# A nanobody against a phage terminase

The target, the large terminase subunit of a Deinococcus phage or possibly one domain of it: MQFVDAAPRAARRIRYWDRAATEVTKDSPDPDWTVGVLMAIADDGLIYIEDVVRFRGGPLTVEQMILATAEMDHQTYGLNVTIGIEQDPGSAGKSDAANYVRLLSRFNVRVFPVSKAKVVRFGPFSAQAEGKNVRIKRADWNEAYLRTLEKFPTPGVHDDDVDATSGAYNALKDTPQPKPRAAAAQLGPGSLD

The starting nanobody, the binder: QVQLQESGGGLVQAGGSLRLSCAASGNNFKDNVMGWYRQAPGKEREFVAAIASDGYARYADSVKGRFTISRDNAKNTVYLQMNSLKPEDTAVYYCASDLTKYWGQGTQVTVSS

In silico complex, binder last:
């Protein structure tokens, strides 16, 4: 993995969330992490991991931190960052995702159904990393993040960072790149002007 | 119902420091994400910092390395230590709980050159 100081500002960006809304308690001392990966794909196809948010808490904490992160990302990129919300299977997963769409309605939020096979989900990103197309922004989260990716798959080890990374990459590949808006030349309603 | 009271704003010369405090009243301070936002005249409110219940903190790029958010759950208080202040930091600073759901009245910070 090659480290960089910044990604290009002109890139497709997603903050992708793998949510875990379980508090640390005496009965659950090591629950899964909530992880939000900020990923960019530049025009040259290079992939940048720009930020990793990683914390634990109950449902209220998760909602509030996702919203705080959305405010921060919006301040930097405006609406040019997609907020990716995983939708788990079933009616509970649909209801949960719909709540986040409502909560984040002033931002560019998108819902992404989750695949059940974690190893299959990681394959596309792993291929890019093997091809040396991935760059990591220098930050305090780098060592913990990379250790988690290097250990996957390992029984008994948290893979939340892997899930969020896989989701971010797959979501960016599925999200169409917005075309530049030219004045009268290419605009939708007036495109034939 | 949450009530938030900021204090610690004022006039300071560039390069100086201020410490803002926000006292919260209401239920479940320990469970809430607390934040600081600011709004300069003629500009939109912008995010400054947030701190989760477990102490995990996030900062806007413009203040990272200069500002520190902290919380004292025993006192239901969140703080913003602002160092190396610049004229660009001049704004009304708002404490927020449940993020943008509950707001304090704001405290004016003015940084003169």
């Amino acid at each position: 993995m090659q480290f960089v100081d910044a990604a290009p500002r002109a890139a497709r960006r997603i903050r992708y969330w793998d949510r875990a809304a379980t508090e640390v308690t005496k009965d659950s001392p090591d629950p899964d992490w909530t992880v939000g990966v900020l990923m960019a794909i530049a025009d040259d196809g290079l992939i940048y991991i720009e930020d990793v948010v990683r914390f634990r808490g109950g449902p209220l904490t998760v909602e509030q931190m996702i919203l705080a992160t959305a405010e921060m990302d919006h301040q930097t990129y405006g609406l040019n960052v997609t907020i990716g919300i995983e939708q788990d299977p079933g009616s509970a997963g649909k209801s949960d995702a719909a709540n986040y769409v409502r909560l984040l309605s002033r931002f560019n939020v998108r819902v992404f159904p989750v695949s059940k096979a974690k190893v299959v989900r990681f394959g596309p990103f792993s291929a890019q990393a093997e091809g040396k197309n991935v760059r990591i922004k220098r930050a305090d989260w780098n060592e913990a993040y990379l250790r988690t990716l290097e250990k996957f798959p390992t029984p008994g080890v948290h893979d939340d960072d892997v899930d969020a990374t896989s989701g971010a990459y797959n979501a960016l590949k599925d999200t169409p790149q917005p075309k530049p808006r030219a004045a009268a030349a290419q605009l939708g309603p007036g495109s034939l002007d | 119902q949450v009530q938030l009271q900021e204090s610690g704003g004022g006039l300071v010369q560039a390069g100086g420091s201020l410490r803002l405090s926000c006292a919260a009243s209401g239920n479940n301070f320990k469970d809430n994400v607390m934040g600081w936002y600011r709004q300069a005249p003629g500009k939109e409110r912008e995010f400054v910092a947030a701190i989760a219940s477990d102490g995990y903190a996030r900062y806007a790029d413009s203040v990272k390395g200069r500002f520190t958010i902290s919380r004292d759950n025993a006192k239901n208080t969140v703080y913003l230590q602002m160092n190396s202040l610049k004229p660009e930091d001049t704004a009304v600073y708002y404490c927020a709980s449940d993020l943008t759901k509950y707001w304090g009245q704001g405290t004016q910070v003015t940084v003169s050159s």

The site on the target combines a helical face, running from Leu60 to Thr76, with the neighboring strand from Asp51 to Phe55. Residues are numbered sequentially along each chain, not by an antibody scheme. All structures and mutation effects here come from computer prediction, and none is measured. Each design is compared with the baseline, the best design up to that point.

## The binder's loops along the helix

What does Asp31→Glu do in CDR1? It is predicted to be tolerated, with essentially no change, and the baseline stays. The binder's Asp31 makes a backbone hydrogen bond to the target's Thr61 but lies near the like-charged Glu23. Glutamate has neither interaction and only grazes the target's Thr61 and Gln64, so a loss and a gain may cancel.

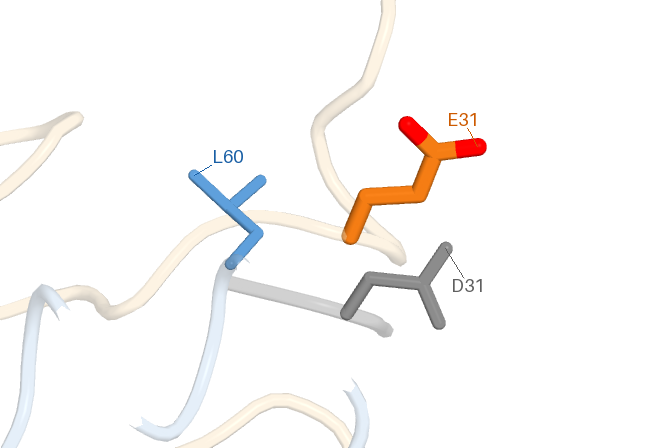
Asp31→Glu is shown near the target's Leu60, with the old side chain gray, the new one orange and target residues blue. Only one of the repeated predictions is pictured each time, with dashes for its possible hydrogen bonds; the discussion ignores those that don't recur across predictions.

How does Val33→His, in the same loop, fare? It underperforms in silico and is dropped. Valine rests against the target's Thr61, Gln64 and Met65, and its backbone hydrogen-bonds to Gln64. Histidine yields no reliable binding pose, perhaps because its ring is too large for this spot.

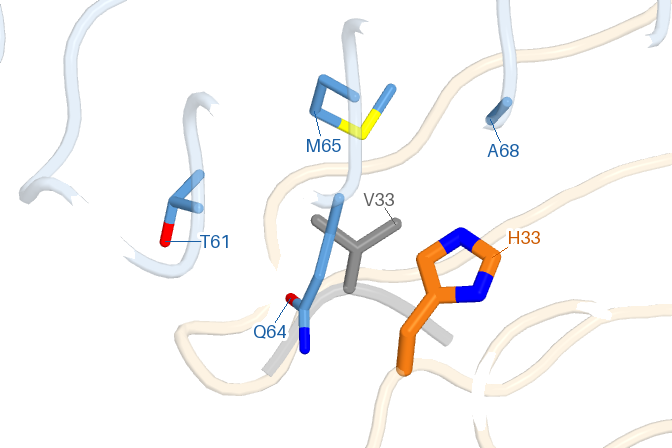
Val33→His is shown with the target's Thr61, Gln64, Met65 and Ala68.

What happens when CDR3 takes Asp98→Arg and Leu99→Lys together? The pair is predicted to diminish binding, and neither is kept. In the baseline, Asp98 hydrogen-bonds to the target's Gln64, while Leu99 covers its Gln64, Leu67 and Ala68. With two long, positive side chains there, the binder cannot be placed with confidence.

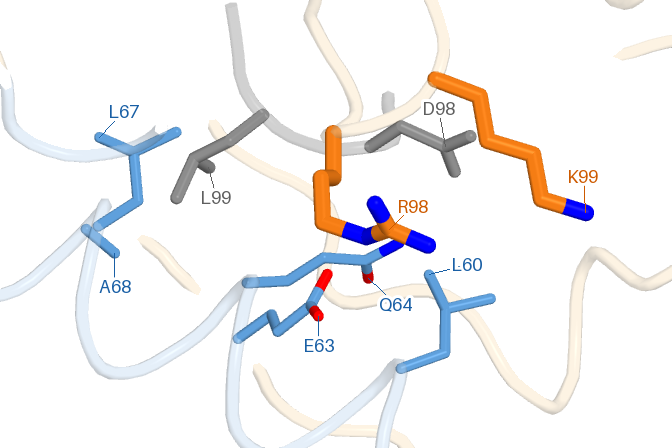
Asp98→Arg and Leu99→Lys are overlaid on the earlier pose, near the target's Gln64, Leu67 and Ala68.

And Asp54→Leu in CDR2, combined with Leu99→Phe? This is computed to be unfavorable and is discarded. The binder's Asp54 only brushes the target's Phe55 and Arg56, whereas Leu99 lies directly on the helix. Both replacements are hydrophobic, but the pose becomes uncertain, and their effects cannot be separated.

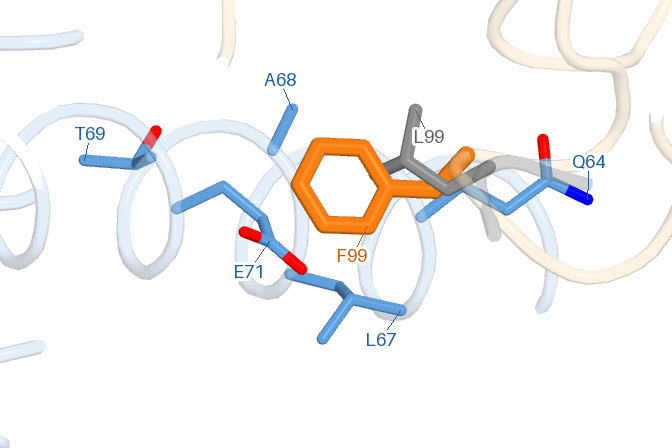
Leu99→Phe is overlaid on the earlier pose, near the target's Gln64, Leu67, Ala68 and Glu71.

What about Leu99→Lys alone? It is expected to reduce affinity, so leucine stays. No dependable pose emerges even with the binder's Asp98 intact. A flexible chain ending in a full charge is probably a poor cover for the target's nonpolar Leu67 and Ala68.

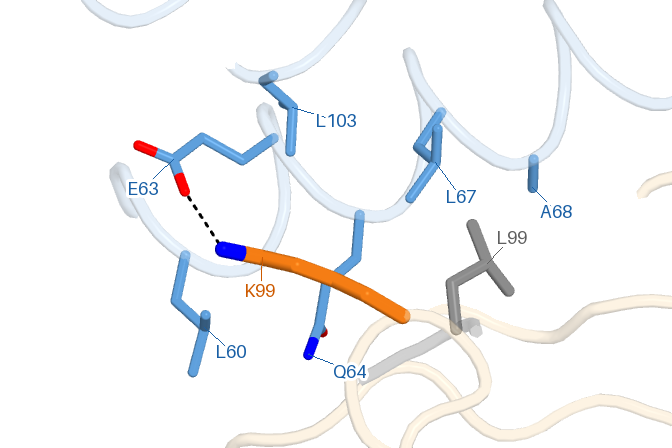
Leu99→Lys is shown with the target's Gln64, Leu67, Ala68 and Leu103.

Does Ala50→Gly in CDR2 matter? It is predicted to be damaging and is not kept. Alanine makes only glancing contact with the target's Ala68, which hardly explains why glycine leaves the pose unresolved. Removing the methyl group may loosen the binder's own structure.

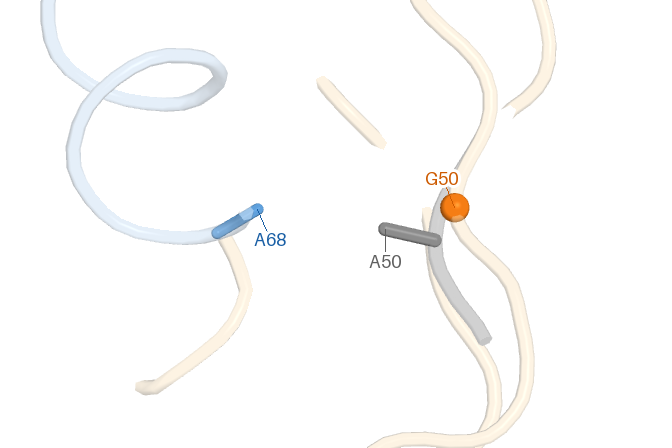
Ala50→Gly is shown beside the target's Ala68.

How does Leu99→His compare? It outperforms the baseline in silico and replaces it. Histidine retains leucine's contacts with the target's Gln64, Leu67 and Ala68 and also reaches Glu71. Its flat, polar ring plausibly suits a place where a nonpolar patch meets an acidic side chain.

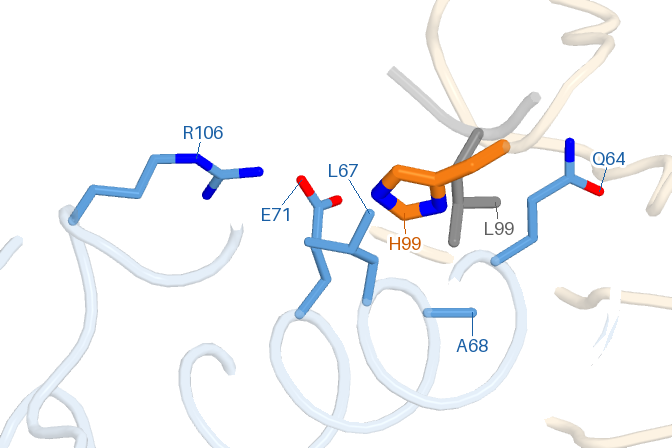
Leu99→His is shown with the target's Gln64, Leu67, Ala68 and Glu71.

## CDR2 where strand meets helix

What comes of Ala52→Ile with Asp54→Glu? The pair is predicted to boost binding greatly, and both mutations join the baseline. Alanine touches only the target's Met65, while isoleucine spans Phe55, Thr61 and Met65. The binder's residue 54 remains peripheral, its Tyr56 gains a hydrogen bond to the backbone of the target's Arg54, and its Ser53 loses one to Thr61. Better hydrophobic filling is a likely explanation, though neither mutation is tested alone.

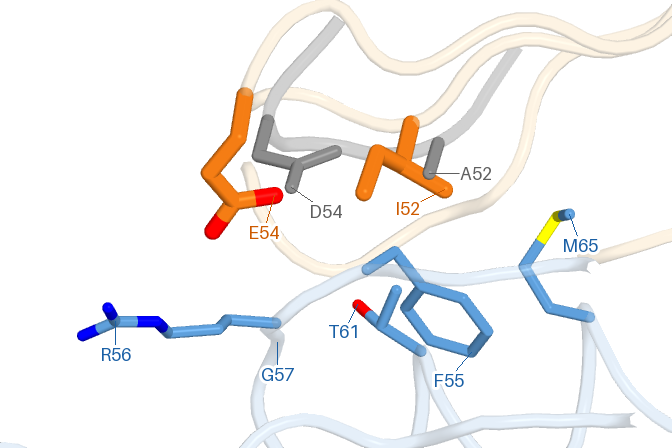
Ala52→Ile and Asp54→Glu are shown with the target's Phe55, Arg56, Thr61 and Met65.

Where do Arg58→Tyr and Asp98→Asn lead? The design underperforms badly in silico and is set aside, with no trustworthy pose. The binder's Arg58 forms a salt bridge with the target's Asp51 and leans on Val53, despite the like-charged Arg15 nearby. Asp98 by now scarcely meets the target's Gln64, so the lost salt bridge is the stronger suspect, although unproven.

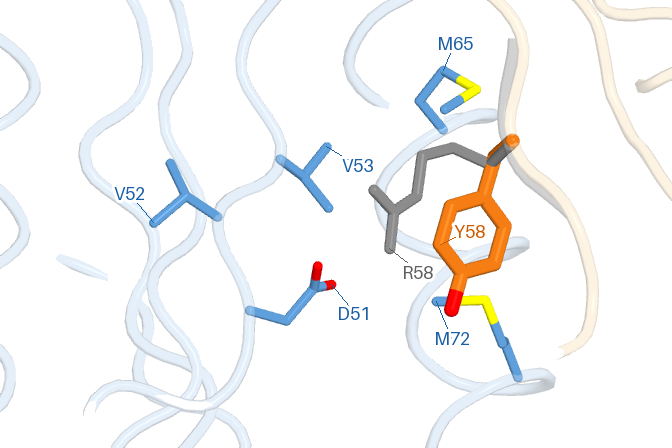
Arg58→Tyr is overlaid on the earlier pose, near the target's Asp51, Val53 and Met72.

What is the effect of Tyr56→Phe? It is expected to reduce affinity sharply, so tyrosine remains. Phenylalanine still lies against the target's Val53, Phe55 and Met65, but loses both the packing on Arg54 and the hydrogen bond to its backbone. Since the two side chains differ only by a hydroxyl, that bond appears to be an important anchor.

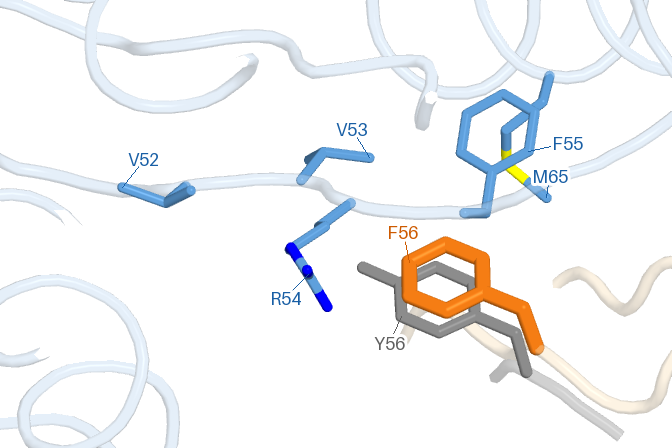
Tyr56→Phe is shown with the target's Val53, Arg54, Phe55 and Met65.

How do Val33→Leu and Ile52→Phe do together? They are computed to be strongly unfavorable, and both are dropped. The binder's Val33 and Ile52 share the target's Thr61 and Met65 as partners. Enlarging both may overfill that space, but with no reliable pose this remains an inference.

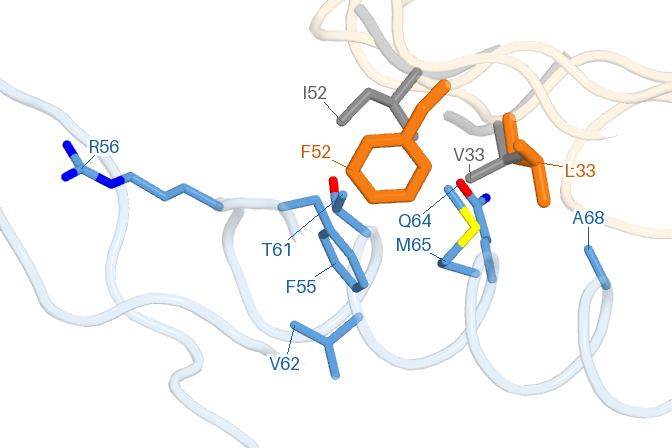
Val33→Leu and Ile52→Phe are shown with the target's Phe55, Thr61, Gln64 and Met65.

What follows from Asp31→Ser plus Tyr56→Asp? Binding is predicted to diminish, and the baseline holds. Serine skims the target's Leu60, Thr61 and Gln64, just as Asp31 does. Aspartate at the binder's position 56 keeps only the contact with Phe55, giving up Val53, Met65 and the Arg54 hydrogen bond, while the binder's Arg58 picks up Met65. Losing the tyrosine is the likelier cause, though the contacts do not explain why this design suffers less than Tyr56→Phe.

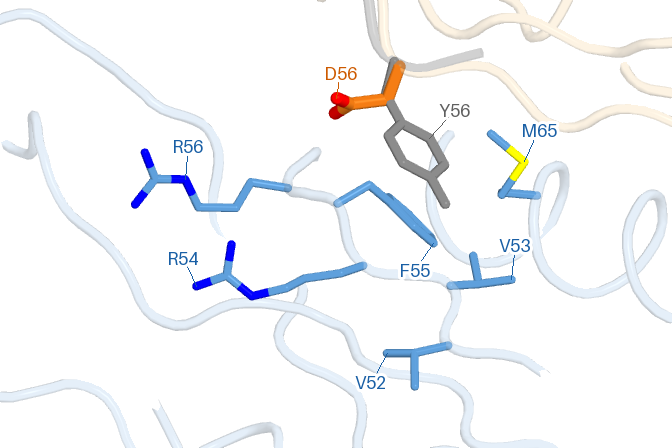
Tyr56→Asp is shown with the target's Val53, Arg54, Phe55 and Met65.

## The edges of CDR2

Does Tyr59→Asp make a difference? It is predicted to be advantageous and enters the baseline. Either side chain only just reaches the target's Met72, and the binder's Arg58 loses its packing against Val53. The contacts do not account for the gain.

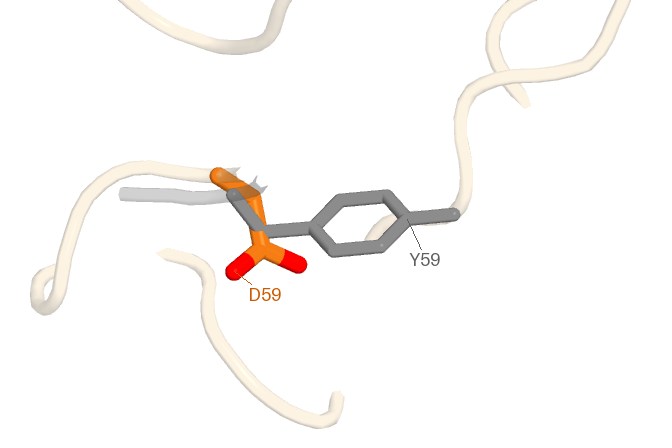
Tyr59→Asp is shown with no target residue close enough to draw.

What about exchanging the acids, with Glu54→Asp and Asp59→Glu? The exchange is expected to enhance affinity and is carried forward, returning position 54 to its starting residue. The binder's Asp54 grazes the target's Arg56, and Glu59 grazes Met72, so again no new contact explains the result. It does suggest that Glu54 is not needed alongside Ile52.

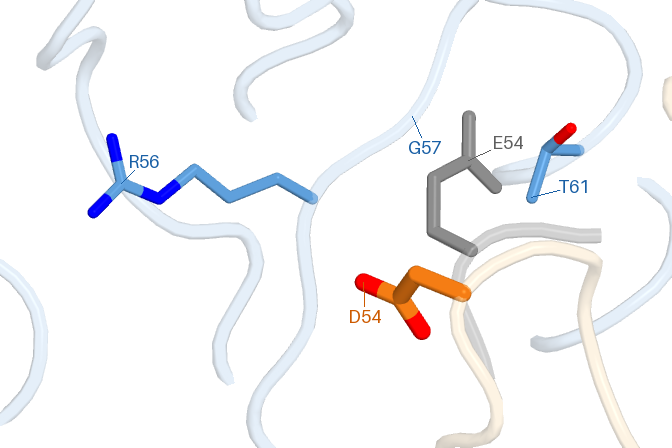
Glu54→Asp is shown with the target's Arg56, Gly57 and Thr61.

## Across the helix and strand

How does the binder respond to Val33→Ser with His99→Arg? The pair is predicted to be severely damaging and is rejected. In the current baseline, His99 hydrogen-bonds to the target's Glu71 and to the backbone of Ala68. Arginine makes neither bond and lies against Leu67 and Leu103, while serine loses valine's Thr61 contact and backbone bond to Gln64. The binder shifts, gaining other bonds to Gln64, but its Ile52 leaves the target's Phe55 and its Tyr56 loses the Arg54 bond.

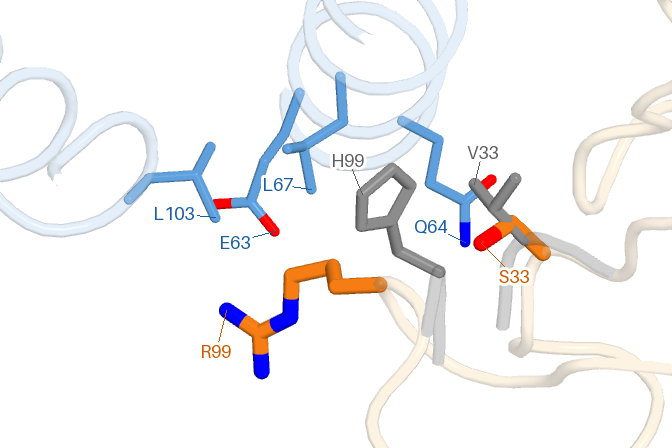
Val33→Ser and His99→Arg are shown near the target's Gln64, Leu67 and Leu103, with the old binder overlaid on the new pose.

What do Val33→Pro and Arg58→Tyr bring? Together they are expected to reduce affinity steeply, and neither is kept. Proline has no backbone NH to donate, which may disrupt the bond to the target's Gln64, and tyrosine cannot form a salt bridge with Asp51. No convincing pose is found, and either mutation could be responsible.

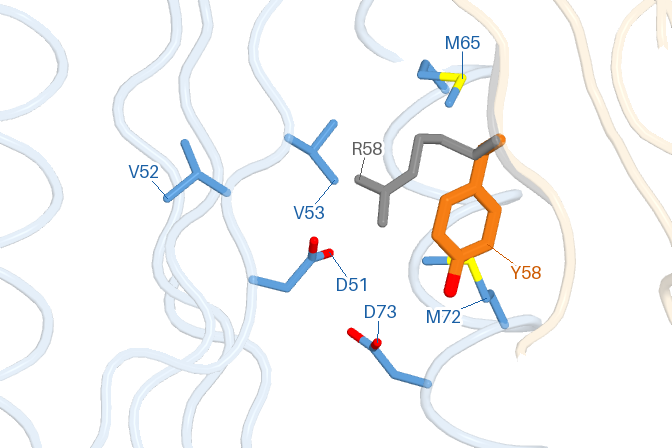
Arg58→Tyr is overlaid on the earlier pose, near the target's Asp51, Met65 and Met72.

How does Tyr56→Ile with Asp98→Trp turn out? It underperforms by a wide margin in silico, leaving the baseline unchanged. Tryptophan finds new contacts with the target's Leu67 and Glu71, but isoleucine keeps only Met65 and lets go of the strand. In the shifted pose, the binder's Val33 loses Thr61 and its Ile52 loses Phe55. Extra helix contact seems not to make up for these losses.

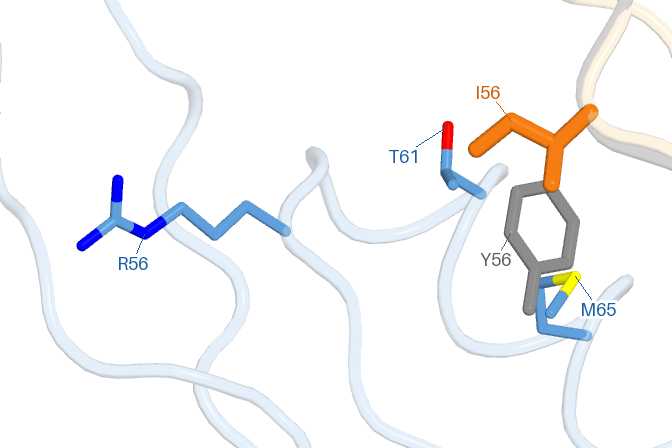
Tyr56→Ile is shown near the target's Arg56, Thr61 and Met65, with the old binder overlaid on the new pose.

What happens with Asp98→Tyr and His99→Leu? The pair is predicted to be tolerated, about level with the baseline, and is not adopted. The pose shifts so that tyrosine covers the target's Gln64, Leu67 and Ala68, formerly histidine's patch, and reaches Leu192. Leucine moves to the target's Leu60 and Gln64. The binder's hydrogen bonds from His99 and Tyr37 to Glu71 disappear, and the new packing may offset them.

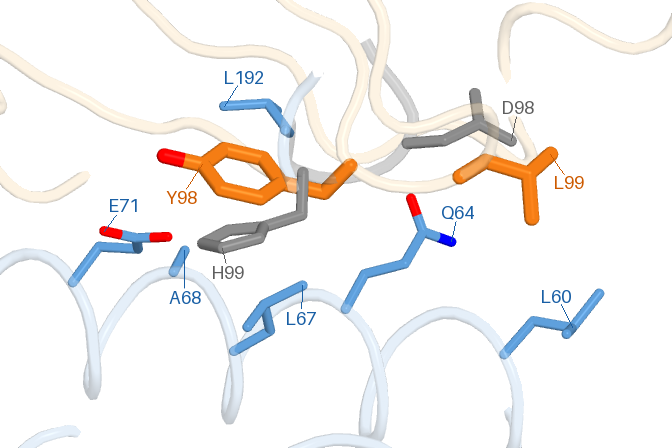
Asp98→Tyr and His99→Leu are shown near the target's Leu60, Gln64, Leu67 and Ala68, with the old binder overlaid on the new pose.

## What the target wants

The best design carries Ala52→Ile, Tyr59→Glu and Leu99→His. It far outperforms the start in silico, and its interface is predicted with confidence.

Its sequence: QVQLQESGGGLVQAGGSLRLSCAASGNNFKDNVMGWYRQAPGKEREFVAAIISDGYAREADSVKGRFTISRDNAKNTVYLQMNSLKPEDTAVYYCASDHTKYWGQGTQVTVSS

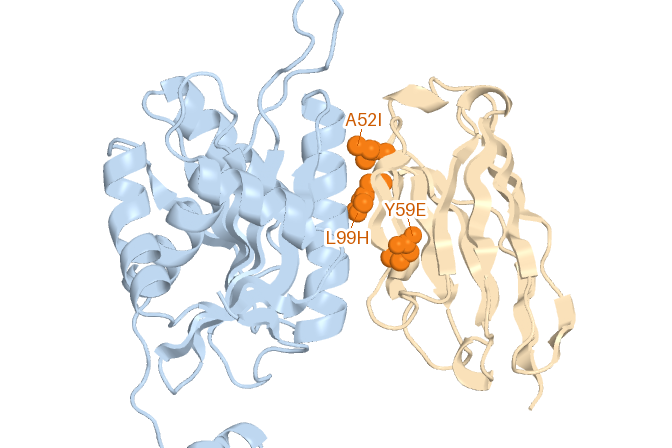
The final complex is shown with the target pale blue, the binder pale orange and the side chains that differ from the start as orange spheres.

The predictions favor a binder that holds both strand and helix. On the strand side, they favor tyrosine at binder position 56, with its hydroxyl on the backbone of the target's Arg54, and arginine at 58, paired with the target's Asp51. Between strand and helix, they favor compact, branched hydrophobic residues: Ile52 against the target's Phe55, Thr61 and Met65, and Val33 against Thr61 and Gln64.

Along the helix, the binder's His99 covers the target's Leu67 and Ala68 and bonds to Glu71, although Tyr98 with Leu99 does about as well. The binder's framework contributes through Tyr37 on the target's Glu71, Phe47 on Met72 and Gln75, and Glu46 on Gln75, none of them varied here. At the binder's edge, an acidic residue is favored at 59 for unclear reasons, and position 31 accepts either acid.

The predictions argue against removing the binder's Tyr56 hydroxyl, or placing histidine at 33, glycine at 50 or lysine at 99. Replacing Arg58, enlarging 33 and 52 together, and arginine at 99 also look risky, though that evidence comes only from paired mutations.